A nanobody against an actinomycete ABM domain protein

The target was an ABM (antibiotic biosynthesis monooxygenase) domain-containing protein from Actinomycetota, possibly a single domain of a longer chain.

Target sequence: MLIVTARVRLQTGKSQEFLEAVRVMKPQVMNDPGAIEYSLHRSADEPDMFLFYERYETNEAFDYHLSTAHFKVLAGQIDPLMAVPGEIGMWVEELL

The binder was a 120-residue nanobody, numbered here sequentially rather than by an antibody scheme.

Starting design: EVQLVESGGGLVQAGGSLRLSCAASGFTGFFYIMTWYRQAPGKEREWVAAINNYGRTKYADSVKGRFTISRDNSKNTVYLQMNSLKPEDTAVYYCNVEIYGEDDDSEEYWGQGTQVTVSS

Here is the predicted structure of the unmutated complex.
């Protein structure tokens, strides 16, 4: 399982526009082959900070998601709302 | 404004190595792809290697196993490590960035290039 995290800090006053863009795109992601989970979280401490938490069966499933029209549309909608570059993490589940 | 500045080119013997750099500025991008292209005299520009801001890479068959593309998030810089260089790798190397907008549209930006010359 591949885990992808993306931390996004928005410009002040942009969270509703951001949330609407993600709300429209999320159902389409759930139809991407090998997409298991696609969750958005607001920071408990910082009002304009959000975390994408995503699960994919394989690296190839993630590459497919990045190639979709719905992802590219979202990327264009979010980019002007961001205050700073996003922070991306890539993780693999440890079996304990 | 988006700016791309390549560096690290030069003259090297066959079998040698070079590391190219592309310093990028003027965009934040939720998703973007940075690509190295090359153009030899009298030939069309050739795609070489690409990396996106999620760290996913692709390579042309002619450079697989010899070239490595990487990025440094802290400096917004992309590198091309070129090992086992051949005379046919001689070209001007260009950095490109593709930034996506609404409706699957994209914009491309180019650097001015850096010369790589591989002598036999």
């Amino acid at each position: 399982m591949l885990i992808v995290t993306a931390r996004v800090r928005l410009q002040t006053g942009k969270s509703q526009e951001f949330l609407e863009a993600v709300r429209v795109m999320k159902p389409q992601v759930m139809n991407d082959p090998g997409a298991i989970e696609y969750s958005l979280h607001r920071s408990a401490d910082e009002p304009d900070m959000f975390l994408f938490y995503e699960r994919y069966e394989t690296n190839e499933a993630f590459d497919y998601h990045l190639s979709t029209a719905h992802f590219k549309v979202l990327a264009g909608q979010i980019d002007p709302l961001m205050a700073v570059p996003g922070e991306i993490g890539m993780w693999v589940e440890e079996l304990l | 404004e988006v700016q791309l500045v390549e560096s690290g080119g030069g003259l090297v013997q066959a079998g040698g190595s070079l590391r190219l750099s592309c310093a990028a500025s003027g965009f934040t991008g939720f998703f973007y792809i940075m690509t190295w292209y090359r153009q030899a005299p009298g030939k069309e520009r050739e795609w070489v290697a690409a990396i996106n801001n999620y760290g996913r890479t692709k390579y042309a068959d002619s450079v697989k196993g010899r070239f490595t593309i990487s990025r440094d998030n802290s400096k917004n810089t992309v590198y091309l490590q070129m090992n086992s260089l051949k005379p046919e790798d001689t070209a001007v190397y260009y950095c490109n960035v593709e930034i996506y907008g609404e409706d699957d549209d994209s914009e491309e930006y180019w650097g001015q290039g850096t010369q790589v010359t591989v002598s036999s």

The site lay between the target's helical residues from N59 to P80, a loop from M82 to P85, and strands bearing V4, V8, F52, I88 and M90. All structures and binding effects described here were computed and would need confirming by experiment.

At the outset, the binder's CDR1 placed F30 and F31 against hydrophobic side chains and hydrogen-bonded to target D79. CDR2 supplied Y54 and R56, the latter paired with target D63, while Y100 in CDR3 rested on target K72. This design served as the current lead, and each variant was built on and compared with the lead of the moment.

With F30L, the predicted affinity stayed about where it was. The phenylalanine had nestled among target V8, F52, F71, A75, I78 and M82, and the smaller leucine kept only F71 and the backbone hydrogen bond to D79. The pose shifted, bringing binder F27 onto target P85 and T28 onto M82, which may have compensated. The lead was unchanged.

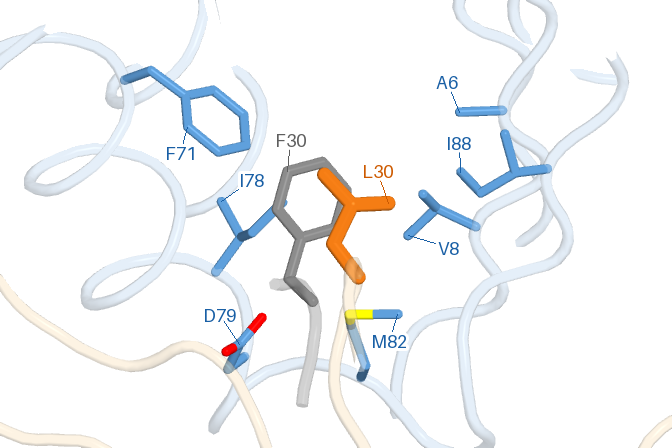
F30L near target V8, F71, I78 and D79, with the old side chain gray, the new one orange and target residues blue. Dashes in these pictures mark polar contacts in a single prediction; some don't hold up in repeat predictions, and the text doesn't count them.

Introducing T28I and G29S gave an improvement in predicted binding, and this became the current lead. Isoleucine gave up the threonine's contacts with target D79 and P85, while serine hydrogen-bonded to D79 where glycine had used its backbone. Binder N53 gained target I88, and Y100 gained A75. F30 now lay against M82, P85, G86 and I88, and F31 against F71, A75, I78 and D79. Neither mutation could be credited separately.

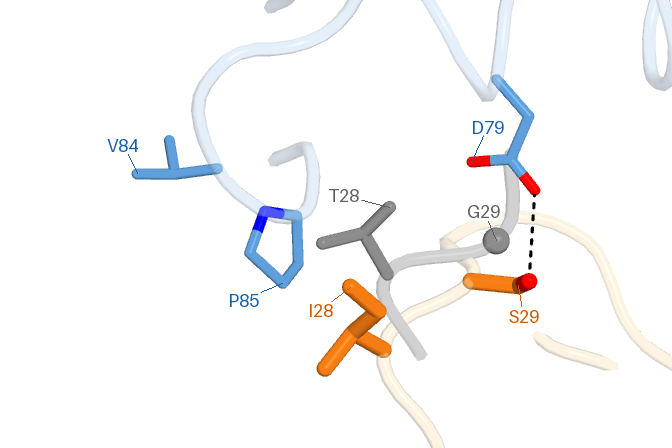
T28I and G29S beside target D79, V84 and P85.

The binder was next modified through F31L and R56Y, and its predicted affinity fell sharply. No reliable pose emerged. The pair removed both the aromatic ring against target F71 and the positive charge facing D63, and either loss could have been responsible.

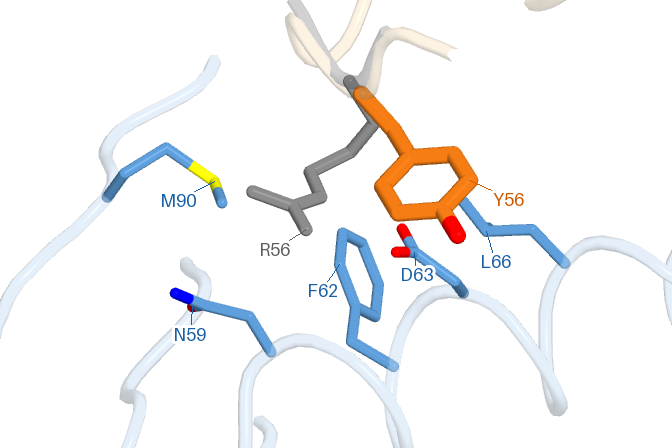
R56Y near target N59, F62 and D63, with the variant overlaid on the earlier design's pose.

Variant F31S with R56L showed a large loss in computed affinity. Serine retained only target F71 from the phenylalanine's patch. Leucine still touched F62, but it lost N59 and, being uncharged, could form no salt bridge to D63. Again both positions were suspects.

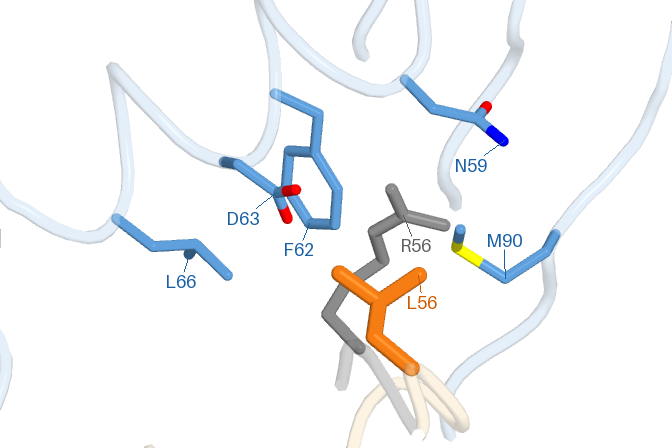
R56L facing target N59, F62 and D63.

With F30L and N52M together, predicted affinity fell. Leucine reached target V8 and lost P85, while methionine found no stable partner where asparagine had grazed L66. In CDR2, N53, Y54 and R56 lost target I88, V4 and F62 respectively. F30L had been tolerated before, but in a different background, so the methionine could not be blamed with certainty.

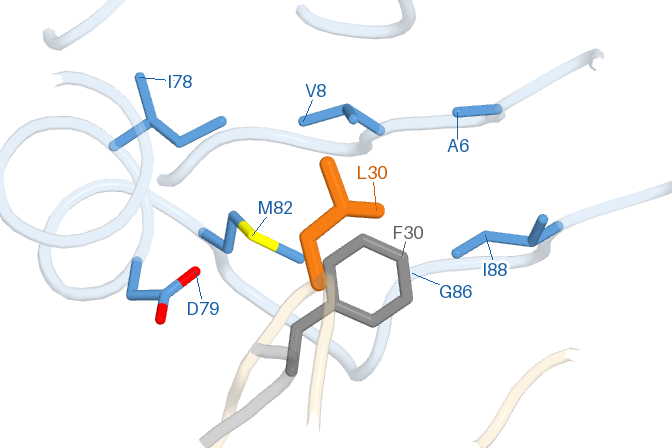
F30L among target V8, M82, G86 and I88.

Introducing F30S brought a decline in modelled binding. Serine kept target M82 and the backbone bond to D79, and added a hydrogen bond to the G86 backbone, but left P85 and I88. The new polar bond apparently did not repay the lost hydrophobic packing.

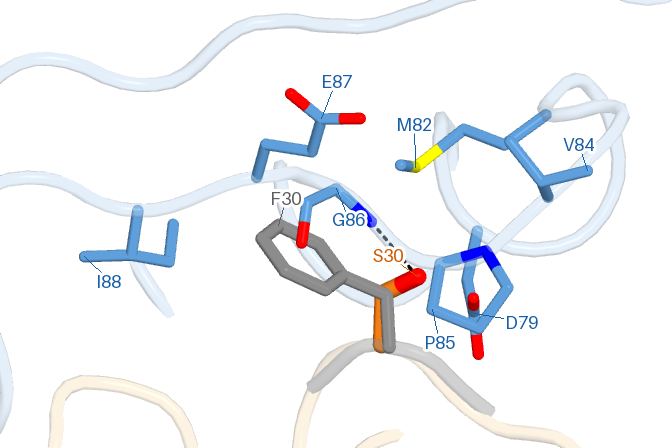
F30S near target D79, M82, P85 and G86.

When the binder was modified through Y100L, its predicted affinity held steady, so the lead stood. Tyrosine had covered target F71, K72 and A75, whereas leucine met only K72. The ring's extra reach seemed to contribute little.

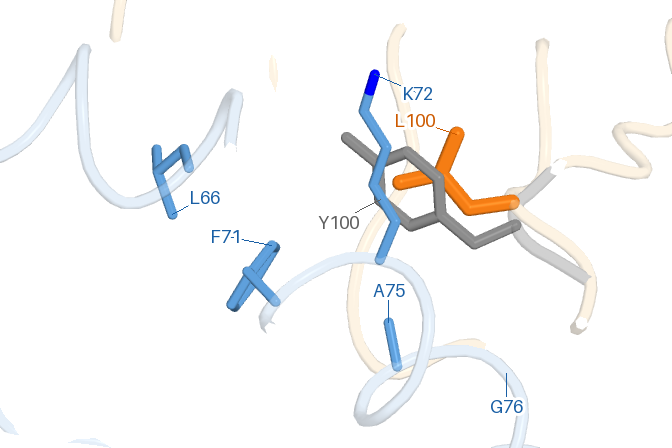
Y100L beside target F71, K72 and A75.

Variant F30Y with F31K suffered a large loss in predicted affinity and could not be placed with confidence. It added a hydroxyl to one ring and replaced the other with a charged chain. Burying lysine against target F71 and I78 would probably be costly, though the tyrosine may also have contributed.

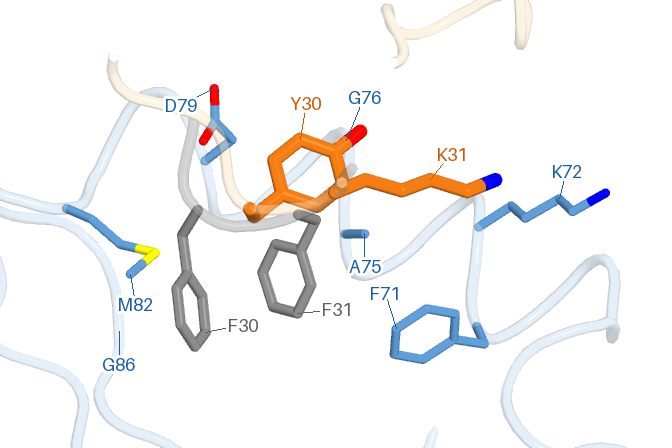
F30Y and F31K near target F71, A75, D79 and M82.

With Y54N alone, predicted affinity dropped steeply, and no dependable pose remained. The tyrosine had spanned target V4, F62, L66, F71 and I88. A short polar amide presumably could not fill such a broad hydrophobic hollow.

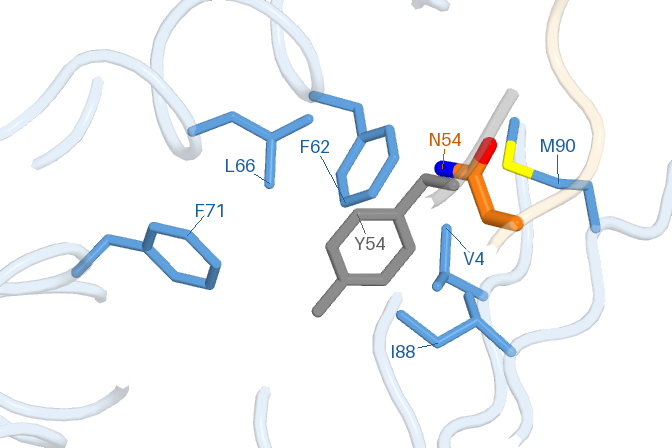
Y54N among target V4, F62, L66 and I88.

Introducing N52Q and Y54L produced a severe decline in computed binding, again with an uncertain pose. Binder N52 had only brushed target L66, so the missing Y54 ring was the likelier cause. That would mean hydrophobicity alone was not enough there, although the glutamine clouded the comparison.

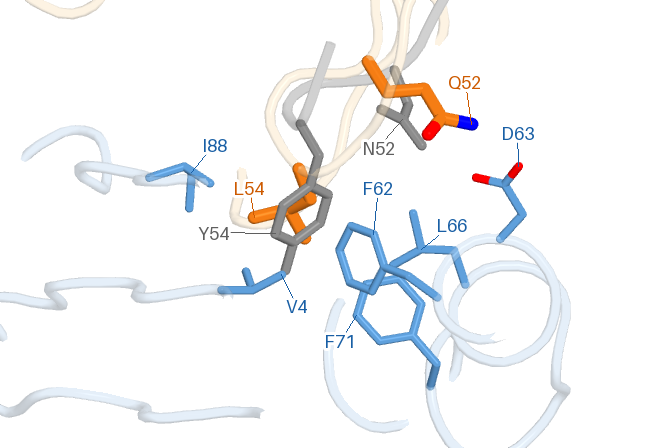
N52Q and Y54L near target F62, D63, L66 and I88.

The binder was then altered through F31V and Y100I, and its predicted affinity fell a long way. The model settled on no convincing complex. Since position 100 had accepted leucine, suspicion fell mainly on valine being too short to cover target F71, A75 and I78, though isoleucine was never tested alone.

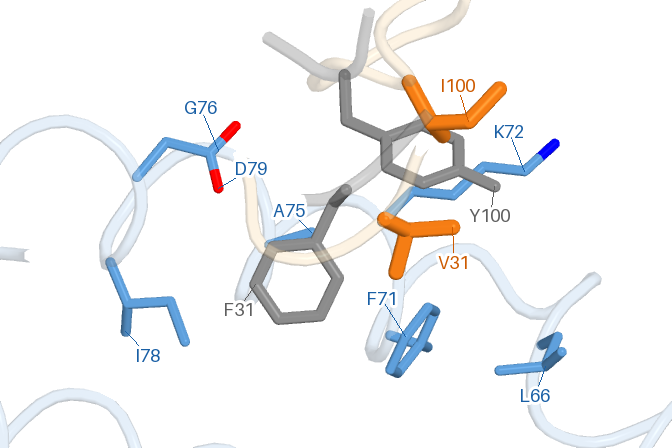
F31V and Y100I near target F71, K72, A75 and I78.

Variant S29F with F31K showed a heavy loss in predicted affinity, with no trustworthy pose. Phenylalanine lacked the hydroxyl that serine could offer target D79, and lysine once more brought charge to a largely nonpolar patch. Every replacement of F31 had fared badly, but always alongside another mutation.

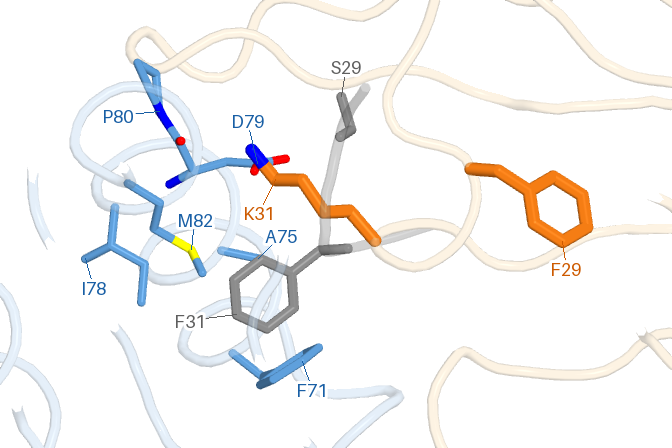
S29F and F31K near target F71, I78 and D79, with the variant superimposed on the earlier design's pose.

With G101D, predicted affinity rose, and the variant became the current lead. Glycine had skimmed target K72 and G76. Aspartate did much the same and also brushed V73, while binder Y100 lost A75. Attraction to K72 or a stiffer CDR3 was conceivable, but no salt bridge appeared and the contacts did not explain the gain.

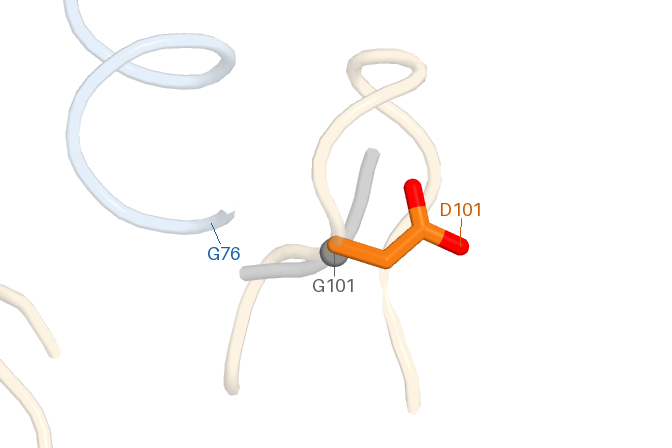
G101D beside target G76.

Introducing R56Y and Y100L led to a steep decline in modelled binding. Tyrosine hydrogen-bonded to the target's N59 backbone and lay against F62, D63 and M90, but the salt bridge was gone. Leucine kept K72, while binder E102 and D104 lost target Q77 and A69. As Y100L had been neutral in the previous lead, the loss of the arginine looked the more likely cause.

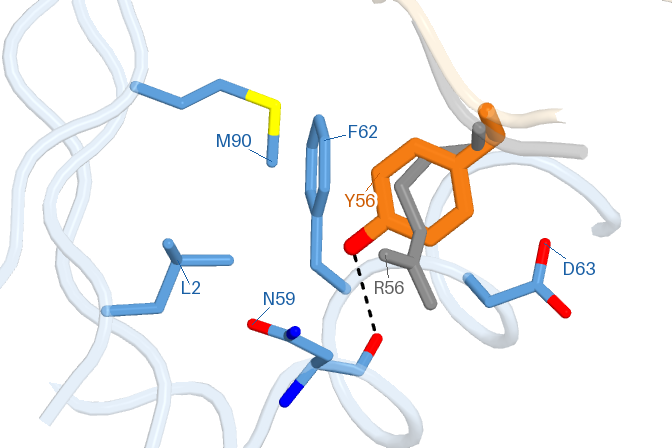
R56Y among target N59, F62, D63 and M90.

Modified through S29A and D104S, the binder held roughly steady in predicted affinity, and neither mutation was kept. Alanine lost the hydrogen bond to target D79, and position 104 moved from A69 to K72 and V73. Either the serine's bond was dispensable or the two changes offset each other.

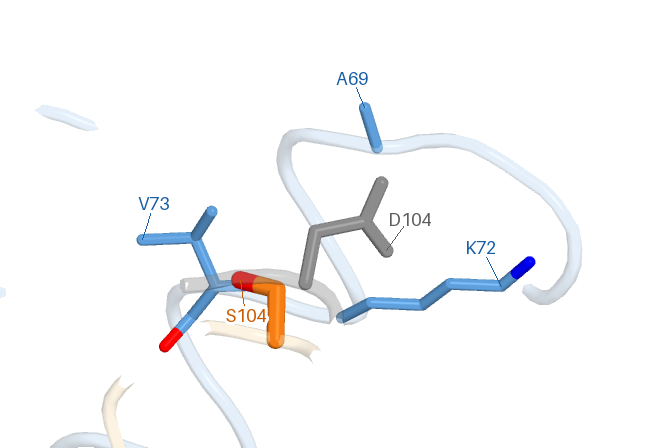
D104S near target A69, K72 and V73.

Variant N53Q showed a large loss in computed affinity. Glutamine lay on target I88 just as asparagine had, and binder Y54 even gained M90, so the contacts gave no explanation. The longer side chain may have suited the CDR2 turn poorly.

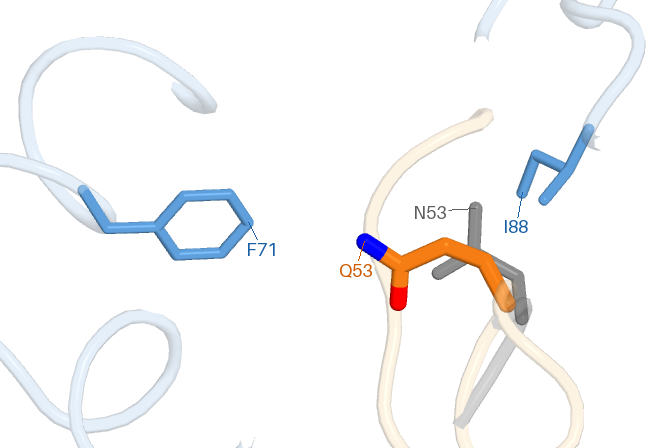
N53Q near target F71 and I88.

With S29R and Y54V, predicted affinity fell sharply. Arginine formed a salt bridge to target D79 in place of the serine's hydrogen bond. Valine kept F62 and I88 and reached M90, but lost V4 and L66. The result fitted a need for a large ring at 54, though the arginine's own effect was unresolved.

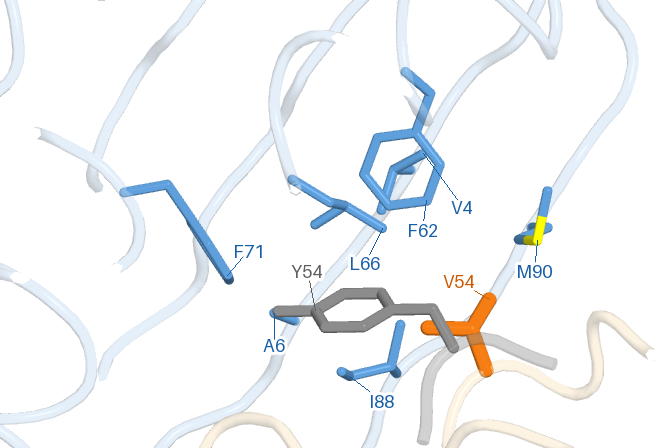
Y54V among target V4, F62, L66, I88 and M90.

Introducing D104G and E107L gave an improvement in predicted binding and a new current lead. Glycine left target A69 and only skirted K72 and V73, and position 107 made no lasting contact before or after. Binder Y54 exchanged target L66 for M90, and R56 lost F62. These contacts did not account for the gain, which might have reflected CDR3 shape or the removal of two acidic side chains.

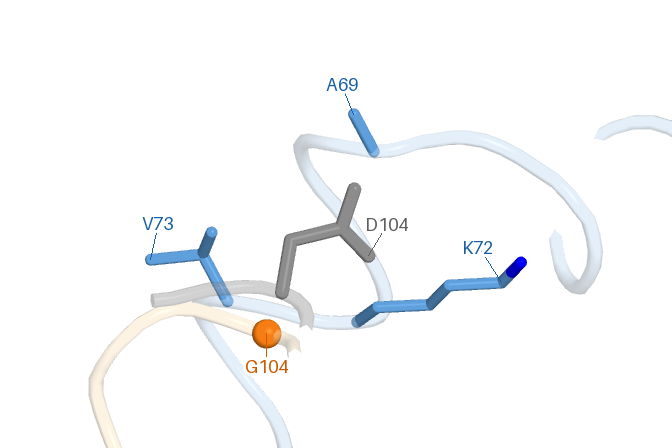
D104G near target A69, K72 and V73.

When the binder was modified through I28T and Y100F, its predicted affinity held steady, and the lead was retained. Threonine kept the isoleucine's contacts with target M82 and V84 and added P85. Phenylalanine rested on K72 as tyrosine had, suggesting that the hydroxyl mattered little.

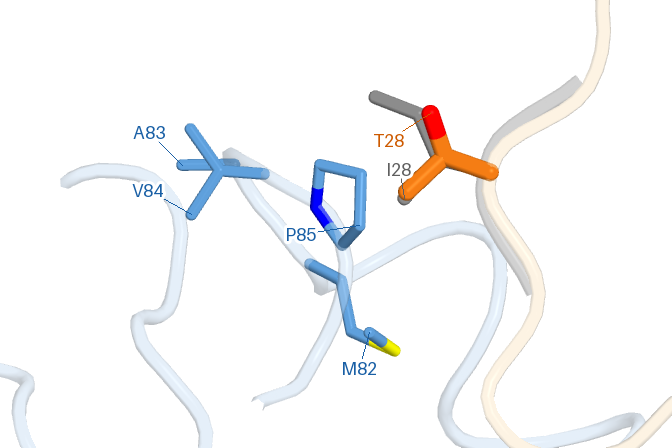
I28T beside target M82, V84 and P85.

The best design overall carried T28I, G29S, G101D, D104G and E107L. It was predicted to bind far better than the start, with a confidently modelled interface in which F30 again lay among target V8, F52, F71, A75 and I78.

Final design: EVQLVESGGGLVQAGGSLRLSCAASGFISFFYIMTWYRQAPGKEREWVAAINNYGRTKYADSVKGRFTISRDNSKNTVYLQMNSLKPEDTAVYYCNVEIYDEDGDSLEYWGQGTQVTVSS

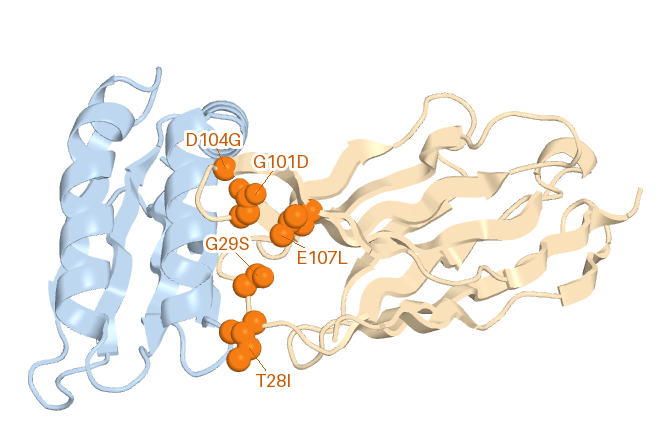
The whole final complex, with the target pale blue, the binder pale orange and side chains that differ from the start as orange spheres.

Taken together, the predictions favored large hydrophobic side chains on the nonpolar surface around target F62, F71 and I88, flanked by polar links to D63 and D79. The clearest preferences in the binder were tyrosine at 54 and asparagine at 53. Paired mutations also pointed to phenylalanine at 31, against target L66 and F71, and arginine at 56, opposite D63. Position 30 did best with phenylalanine, tolerated leucine in one setting and suffered with serine.

The edges were more permissive. Position 28 accepted isoleucine or threonine, 29 serine or alanine, and 100 tyrosine, phenylalanine or leucine. In CDR3 the predictions favored aspartate at 101 and the pairing of G104 with L107, for reasons the contacts left open. The changes to avoid were shrinking the rings at 31 and 54, putting charge at 31, lengthening N53 and giving up the positive charge at 56.